Interviewer: The target is a bacterial cupin domain-containing protein, with the sequence: MEIRRIGSQPSGKGPFDYFTGTVRIDPLIEAADPARVAAAAVTFEPGARTAWHTHPLGQTLIVTAGHGRVQREGGRIEEINPGDVVWFPPGEKHWHGASPTTAMTHIAIQERLDGKAVEWLEKVSDDQYLSRD

The starting minibinder is: SEESVAKLRRIAALADEFRREPSSRTRRAVQRLSAELIPQLAEEHDASGLASLMRILAELIDRFGDLFFASLLFRAREAHERVERHPARVARRQ

Here is the predicted structure of the unmutated complex.
């Protein structure tokens, strides 16, 4: 049994290659082999978001604070709020982040497949993020 | 120092091993050694060593998408910026 106490792990910053705006990453769990699961709390400042990406074994988001946005390729932007759970199936291209005016925090849970958790793709432009299409 | 250089080479070798055969054991070894090396390189004012460590960590994040190296990259970047702002006296006088 492992208990990771809140505040015991250093925070990370989302690299500019894969995030727009300011994003904080707080590690939660990284399972030892043969388990594949990893989880982090991710906090987005207003306007901040991920690049487009896929997960080889899917991704679960659990929104814990603020107001957020998600979009799958070919879909409309959907707003997400605390208590909402989002499931992205394996291979579904998507992005997520905060609303334009309000920060957002979610837990992200995914599994590694042969060490890989994410395939990062192109950044989400301001026009895409604001839904002006 | 020789010890810091050796540790950086060990991290690079572990990163190469992880790319070939990903394992939680190798990942944790990279994490642990990187956490030890960051303050060592900062104390030595070794900006080049910090930049090399940053590249290794960034490449692992780029290849595997796993952001658990992100806290280490952030710490290495903060240390690198401090060293660049306040270089060793010999380096600053040249």
């Amino acid at each position: 049994m492992e208990i990771r106490r809140i505040g015991s792990q250093p925070s990370g910053k989302g690299p500019f290659d894969y995030f727009t705006g300011t994003v904080r990453i707080d590690p939660l769990i990284e399972a030892a082999d043969p388990a594949r699961v990893a989880a982090a709390a991710v906090t987005f400042e207003p306007g901040a978001r991920t690049a487009w990406h896929t997960h080889p074994l899917g991704q679960t988001l659990i929104v814990t604070a603020g107001h957020g946005r998600v979009q799958r390729e070919g879909g409309r932007i959907e707003e997400i709020n605390p208590g909402d759970v989002v499931w992205f199936p394996p291979g579904e291209k998507h992005w997520h982040g905060a609303s334009p005016t309000t920060a957002m925090t979610h837990i992200a849970i995914q599994e590694r497949l042969d060490g890989k958790a994410v395939e990062w793709l192109e950044k989400v432009s301001d026009d895409q993020y604001l839904s002006r299409d | 120092s020789e010890e810091s250089v050796a540790k950086l080479r060990r991290i690079a070798a572990l990163a190469d091993e992880f790319r070939r055969e990903p394992s939680s054991r190798t990942r944790r070894a990279v994490q642990r050694l990187s956490a030890e090396l960051i303050p060592q390189l900062a104390e030595e004012h070794d900006a080049s060593g910090l930049a090399s460590l940053m590249r290794i960590l960034a490449e692992l994040i780029d290849r595997f998408g796993d952001l658990f190296f992100a806290s280490l990259l952030f710490r290495a970047r903060e240390a690198h910026e401090r060293v660049e702002r306040h270089p060793a006296r010999v380096a600053r006088r040249q």

Every structure and binding outcome here is computed rather than measured.

What's the verdict on the binder edits Ser71Val and Phe74Tyr?

Designer: Favourable: predicted binding improves. Both sit in helix 4. Ser71 only grazes the target's Gly12, whereas valine rests against Gly12 and Pro27, a surface that plausibly suits a small nonpolar group. Tyr74 keeps the old ring's contact with target Lys13 and adds Gly12. Elsewhere, binder Arg27 gains a hydrogen bond to the backbone of target Ala31. This variant can't separate the two edits, and both enter the running best.

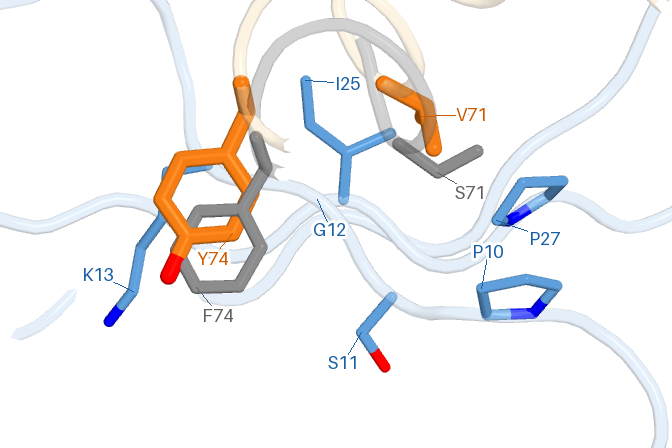
Ser71Val and Phe74Tyr, with old side chains gray, new ones orange, and target residues including Gly12, Lys13 and Pro27 blue. Throughout, dashed lines are the polar contacts of just the one model drawn; the description keeps to bonds found in a majority of the models.

Interviewer: Would ordering Ser24Asp with Gly65Pro give me a better binder than I have now?

Designer: No, a far worse one is predicted, with no reliable placement on the target. Ser24, in helix 2, lies against target Ala32 and hydrogen-bonds with Asp33, so aspartate could bring like charges together. Gly65, in a loop, skims target Val118 and Trp120, and proline would restrict its backbone. Either edit could be responsible.

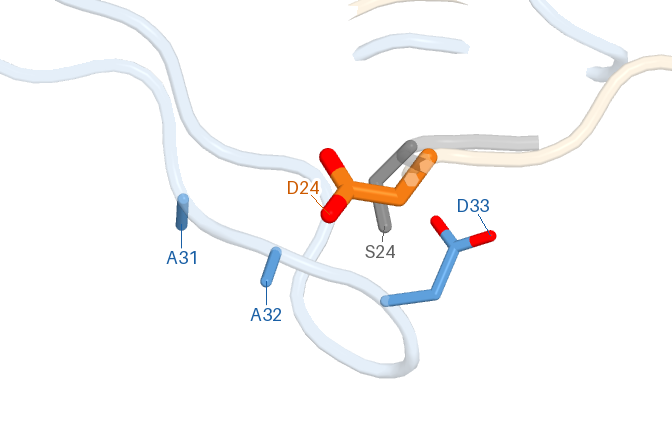
Ser24Asp beside target Ala31, Ala32 and Asp33.

Interviewer: How does Asp62Leu with Ala70Val look for binding?

Designer: Poor; modelled binding deteriorates. Position 62, in helix 3, still just brushes target Tyr18, and position 70, in helix 4, still meets target Pro15. However, binder Leu67 loses its contacts with target Phe19, Ile25 and Trp120. The pair may shift the fit at this hydrophobic patch without adding anything in return.

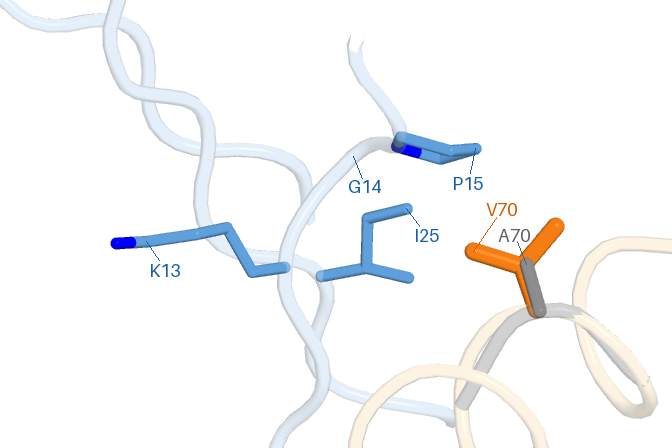
Ala70Val with target Lys13, Gly14, Pro15 and Ile25.

Interviewer: What's the verdict on Phe64Asn with Asp66Tyr?

Designer: Very unfavourable, with much weaker predicted binding and no dependable bound structure. Phe64, in helix 3, leans on target Gly115 and Lys116, while its backbone hydrogen-bonds to those of Ala117 and Val118. The binder's loop residue Asp66 forms a salt bridge with target Arg112. Removing both the ring and the charge probably undermines this area.

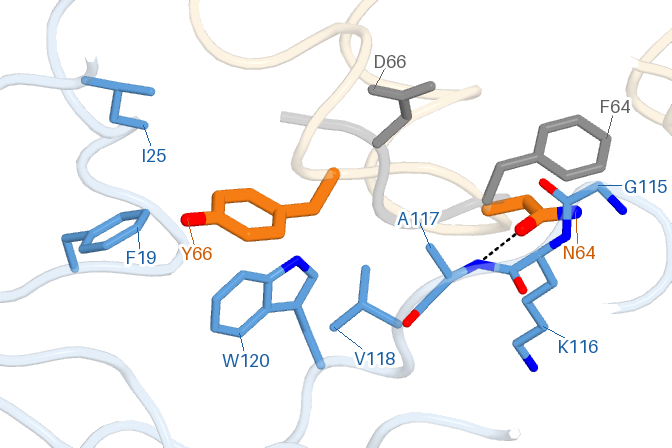
Phe64Asn and Asp66Tyr with target residues including Gly115, Lys116, Ala117 and Val118.

Interviewer: Would reverting with Tyr74Phe give me a better binder?

Designer: No, an equivalent one is expected, so Tyr74 stays. Either ring contacts target Gly12 and Lys13, and the hydroxyl seems dispensable. That points to Ser71Val as the source of the earlier gain.

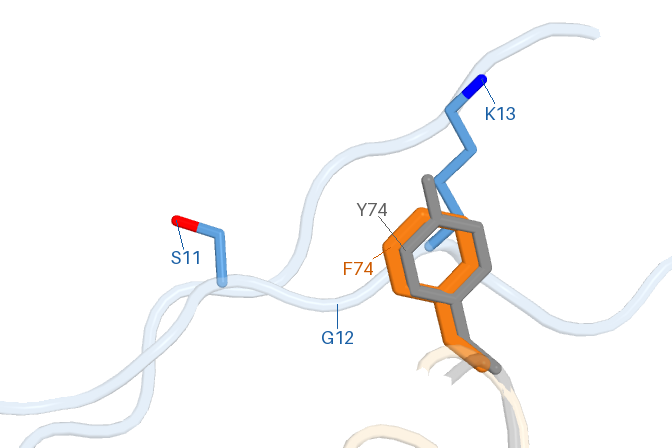
Tyr74Phe beside target Ser11, Gly12 and Lys13.

Interviewer: How does Asp66Thr look on its own?

Designer: Very poor; predicted binding falls sharply. Aspartate sits near the like charge of target Glu30 but pairs with Arg112. Threonine makes only glancing contact with target Glu30 and Gly115, and binder Leu67 comes away from target Trp120. The salt bridge appears to be worth more than any relief from repulsion.

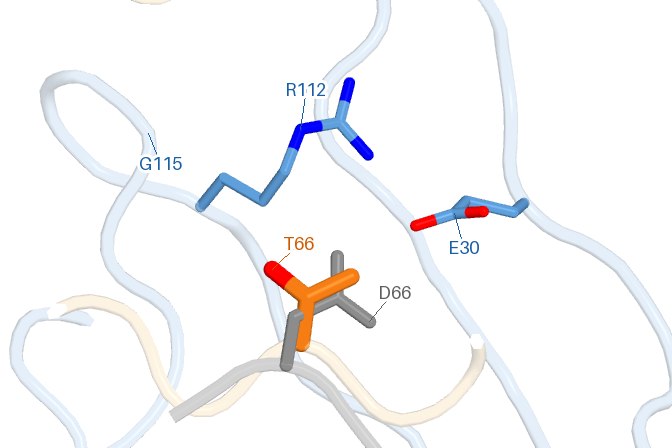
Asp66Thr with target Glu30, Arg112 and Gly115.

Interviewer: What's the verdict on Arg28Met with Phe64Ile?

Designer: Strongly unfavourable: computed binding is much weaker, and the binder's position becomes uncertain. Arg28, in helix 2, contacts target Ala32 and hydrogen-bonds to the Glu30 backbone, though it lies near the target's positive Arg4. Methionine's side chain can't donate that bond, and isoleucine replaces the flat ring at 64 with a branched shape. Both may contribute.

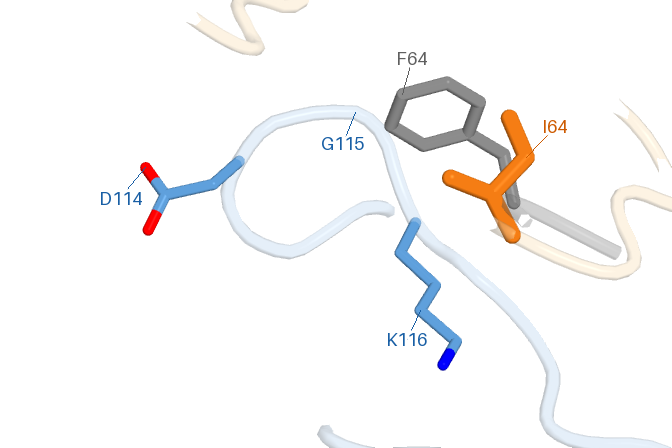
Phe64Ile beside target Asp114, Gly115 and Lys116.

Interviewer: Would ordering Pro22Asn give me a better binder?

Designer: No, a much worse one, by prediction. Either residue in this binder loop touches target Asp114 and Gly115. The losses lie elsewhere: binder Asp66 loses its bridge to target Arg112, and binder Val71 leaves target Pro27. Proline's rigidity may help set how the binder sits.

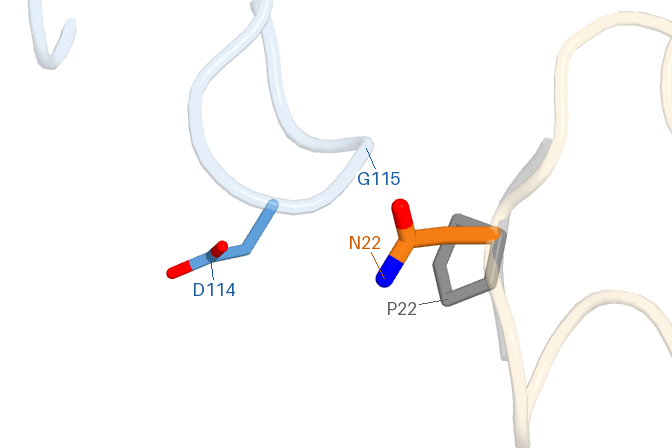
Pro22Asn beside target Asp114 and Gly115.

Interviewer: How does Phe64Trp with Phe68Asp look?

Designer: Poor; binding is expected to weaken. Tryptophan keeps most contacts at 64, but loses the backbone bond to target Val118. Phe68, in helix 4, covers target Pro27, Glu30, Ala38 and Ala39; aspartate gives that up and puts a negative charge by Glu30, a likely penalty. Binder Arg28 gains a salt bridge to that glutamate, but the Asp66 bridge and Arg27's bond to target Ala31 disappear.

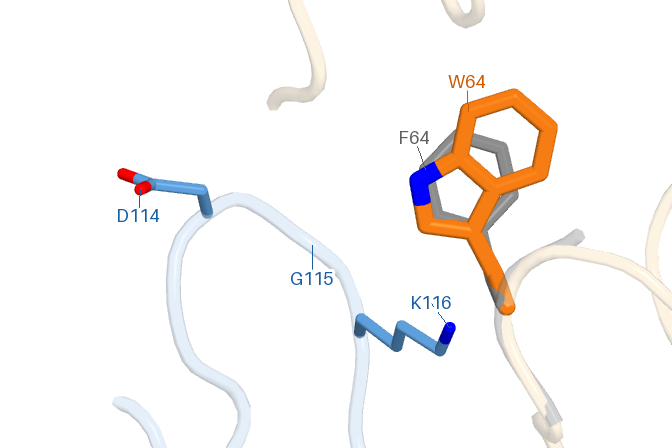
Phe64Trp with target Asp114, Gly115 and Lys116.

Interviewer: What's the verdict on Pro22Asn combined with Phe68Ser?

Designer: Unfavourable, with weaker predicted binding. Ser68 trades the ring's broad contact for a hydrogen bond to target Glu30, and the binder's Asp66 bridge is lost again. Asn22 now bonds to the backbone of target Gly115. These new bonds might explain why the drop is smaller than with Pro22Asn alone.

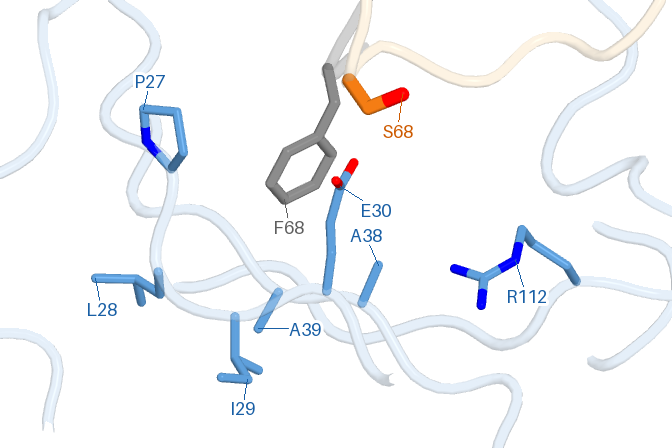
Phe68Ser with target residues including Pro27, Glu30, Ala38 and Ala39.

Interviewer: Would ordering Ser23Tyr with Arg63Glu give me a better binder?

Designer: Yes, a better one is predicted, and both edits join the running best. Before and after, loop position 23 hardly reaches target Asp33, and position 63, in helix 3, hardly reaches target Lys116. Glutamate may be a more welcome neighbour for that lysine than arginine, but the contacts don't explain the gain.

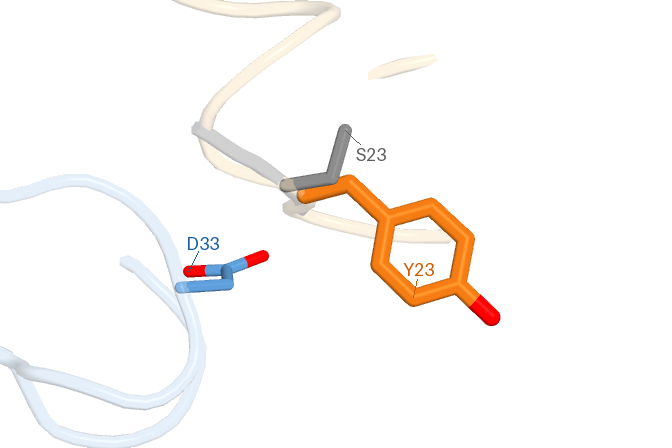
Ser23Tyr near target Asp33.

Interviewer: How does Ala58Arg with Tyr74Val look?

Designer: Unremarkable, with modelled binding about unchanged, so neither is kept. Ala58, in helix 3, has no consistent target contact, and arginine only grazes target Asp17. Val74 retains target Lys13 and exchanges Gly12 for Pro15. Binder Arg77 and Glu78 gain salt bridges to target Asp17 and Lys13 respectively, while contacts with target Ile29, Ala31 and Trp120 are lost. The changes may cancel.

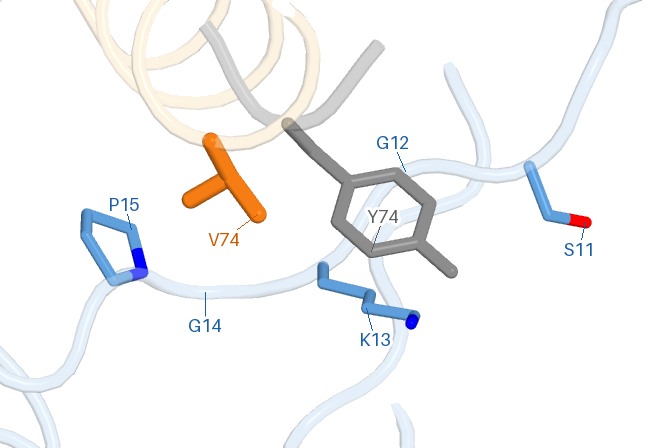
Tyr74Val with target residues including Gly12, Lys13 and Pro15.

Interviewer: What's the verdict on Asp62His with Phe64Arg?

Designer: Unfavourable: predicted binding weakens. In the running best, Asp62 hydrogen-bonds to target Tyr18, and histidine does too. Arg64 preserves the phenylalanine's contacts and adds a bond to the backbone of target Asp114, while binder Val71 picks up target Ser11. None of that accounts for the decline, though a positive charge beside target Lys116 could be costly.

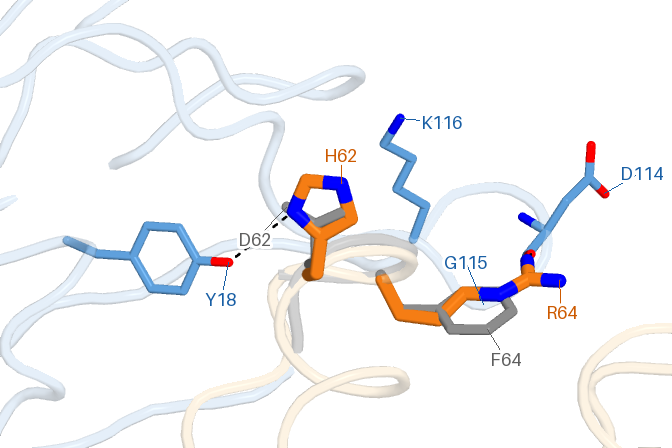
Phe64Arg and Asp62His with target Tyr18, Asp114, Gly115 and Lys116.

Interviewer: Would ordering Ala70Met give me a better binder?

Designer: Yes, a better binder is expected, and it becomes the running best. Alanine reaches only target Pro15, whereas methionine also reaches Tyr18, Phe19, Ile25 and Trp120. Its long, flexible, nonpolar chain seems to fill a patch that the shorter valine doesn't span. Binder Gly65 also gains a backbone hydrogen bond to target Trp120. In exchange, binder Leu67 gives up target Phe19 and Trp120, and binder Arg27 lies less snugly against target Glu30.

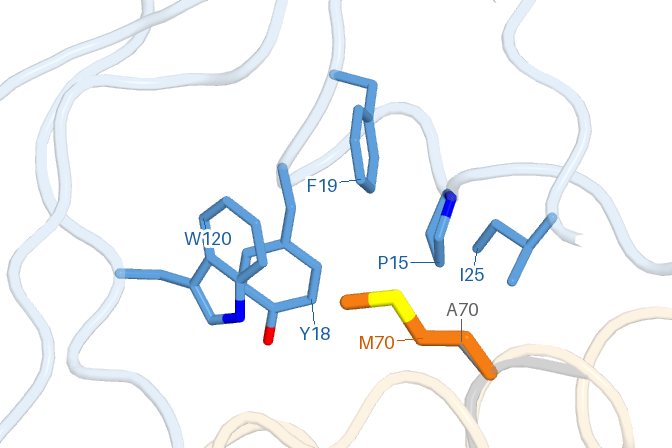
Ala70Met among target Pro15, Tyr18, Phe19, Ile25 and Trp120.

Interviewer: How does the reversion Val71Ser look now?

Designer: Very poor; computed binding deteriorates greatly. Valine nestles against target Gly12, Ile25 and Pro27, while serine just skims Gly12 and Pro27. The binder's Gly65 hydrogen bond and Asp66 bridge also go, and a new bridge from Arg77 to target Asp17 doesn't compensate. This supports a need for nonpolar bulk at 71.

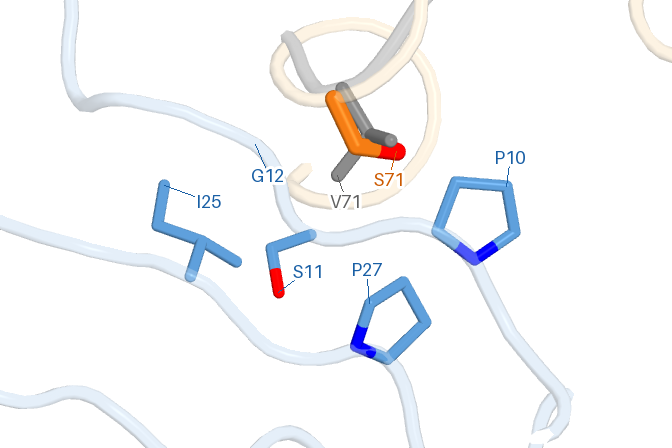
Val71Ser with target residues including Gly12, Ile25 and Pro27.

Interviewer: What's the verdict on Asp62Ser with Gly65Leu?

Designer: Very unfavourable: predicted binding is far weaker, and no convincing complex emerges. Asp62 now has only marginal contact with target Tyr18, whereas Gly65 supplies the backbone bond to target Trp120. Leucine may crowd the loop or disfavour a bend that glycine allows, though its effect isn't isolated.

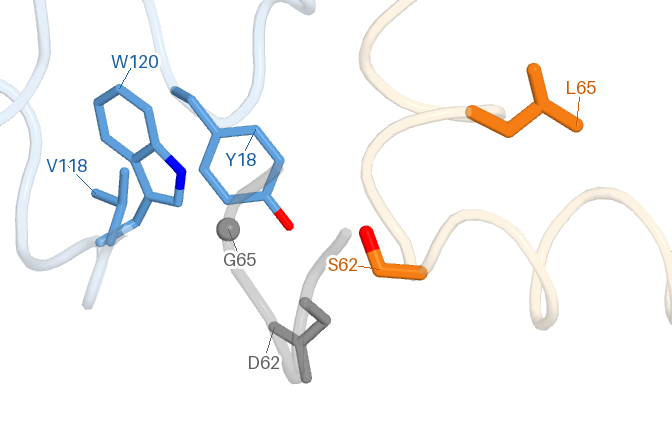
Gly65Leu and Asp62Ser, laid onto the earlier design's pose, with target Tyr18, Val118 and Trp120.

Interviewer: Would ordering Phe18Lys with Phe64Pro give me a better binder?

Designer: No, a far worse one is predicted, without a trustworthy bound position. The binder's Phe18, in helix 1, only brushes target Gly115, though lysine there might disturb the binder's own fold. Proline at 64 removes the ring and could distort the backbone that pairs with target Ala117 and Val118.

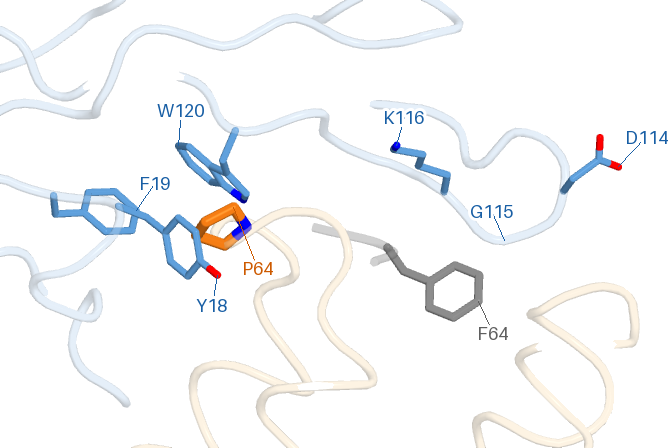
Phe64Pro, laid onto the earlier design's pose, with target residues including Asp114, Gly115 and Lys116.

Interviewer: How does Arg27Lys with Tyr74Leu look?

Designer: Very poor; modelled binding drops steeply. In helix 2, lysine keeps Arg27's salt bridge to target Glu30 but loses the Ala31 backbone bond and the contact with Arg112. Binder Asp66 also loses its bridge. Leu74 still meets target Gly12 and Lys13, so I suspect the loss of arginine's broad, flat head group, although the pair leaves that unproven.

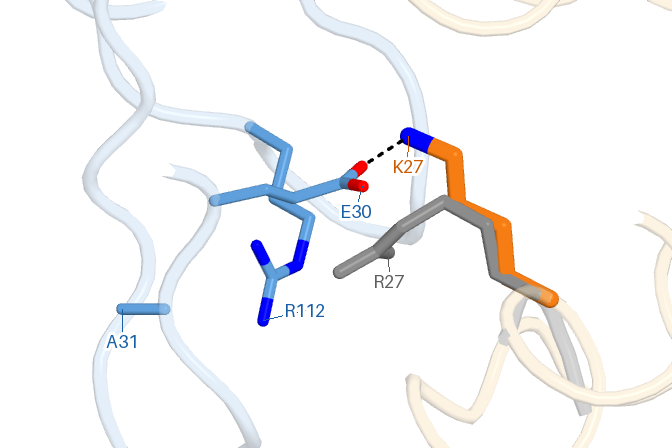
Arg27Lys with target Glu30, Ala31 and Arg112.

Interviewer: Which design is best overall?

Designer: The one carrying Ser23Tyr, Arg63Glu, Ala70Met, Ser71Val and Phe74Tyr. It is predicted to bind far better than the start, with a confidently modelled interface. Its sequence is: SEESVAKLRRIAALADEFRREPYSRTRRAVQRLSAELIPQLAEEHDASGLASLMRILAELIDEFGDLFFMVLLYRAREAHERVERHPARVARRQ

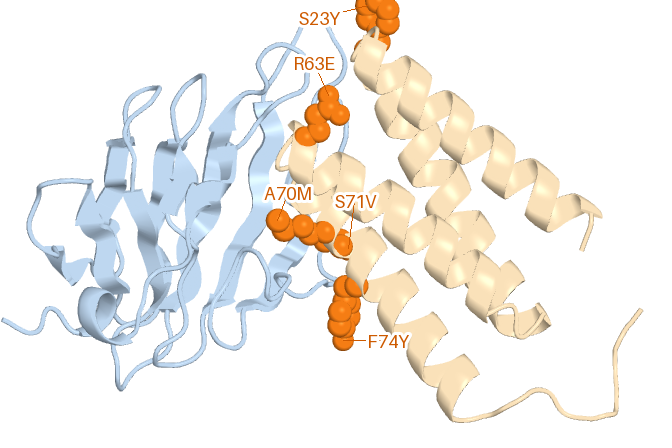
The whole final complex, with the target pale blue, the binder pale orange, and side chains that differ from the start as orange spheres.

Interviewer: What does this target want from a binder?

Designer: The predictions favour a nonpolar face on helix 4. The clearest evidence is for methionine at 70, reaching the target's Tyr18, Phe19 and Trp120, and valine at 71, against its Gly12, Ile25 and Pro27. Binder Leu67 and Phe68 extend that face, while position 74 accepts either phenylalanine or tyrosine.

They also favour keeping the binder's Phe64 and Gly65 for backbone bonding, Asp66 opposite target Arg112, and Pro22 beside target Asp114 and Gly115. Binder Ser24 and Arg27 supply polar links to the target stretch from Glu30 to Asp33.

They argue against serine at 71, threonine at 66 and asparagine at 22. From paired edits, and so less certainly, they also discourage small polar residues at 68, new acidic groups beside target Glu30 or Asp33, and replacing the binder's Arg27, Phe64 or Gly65.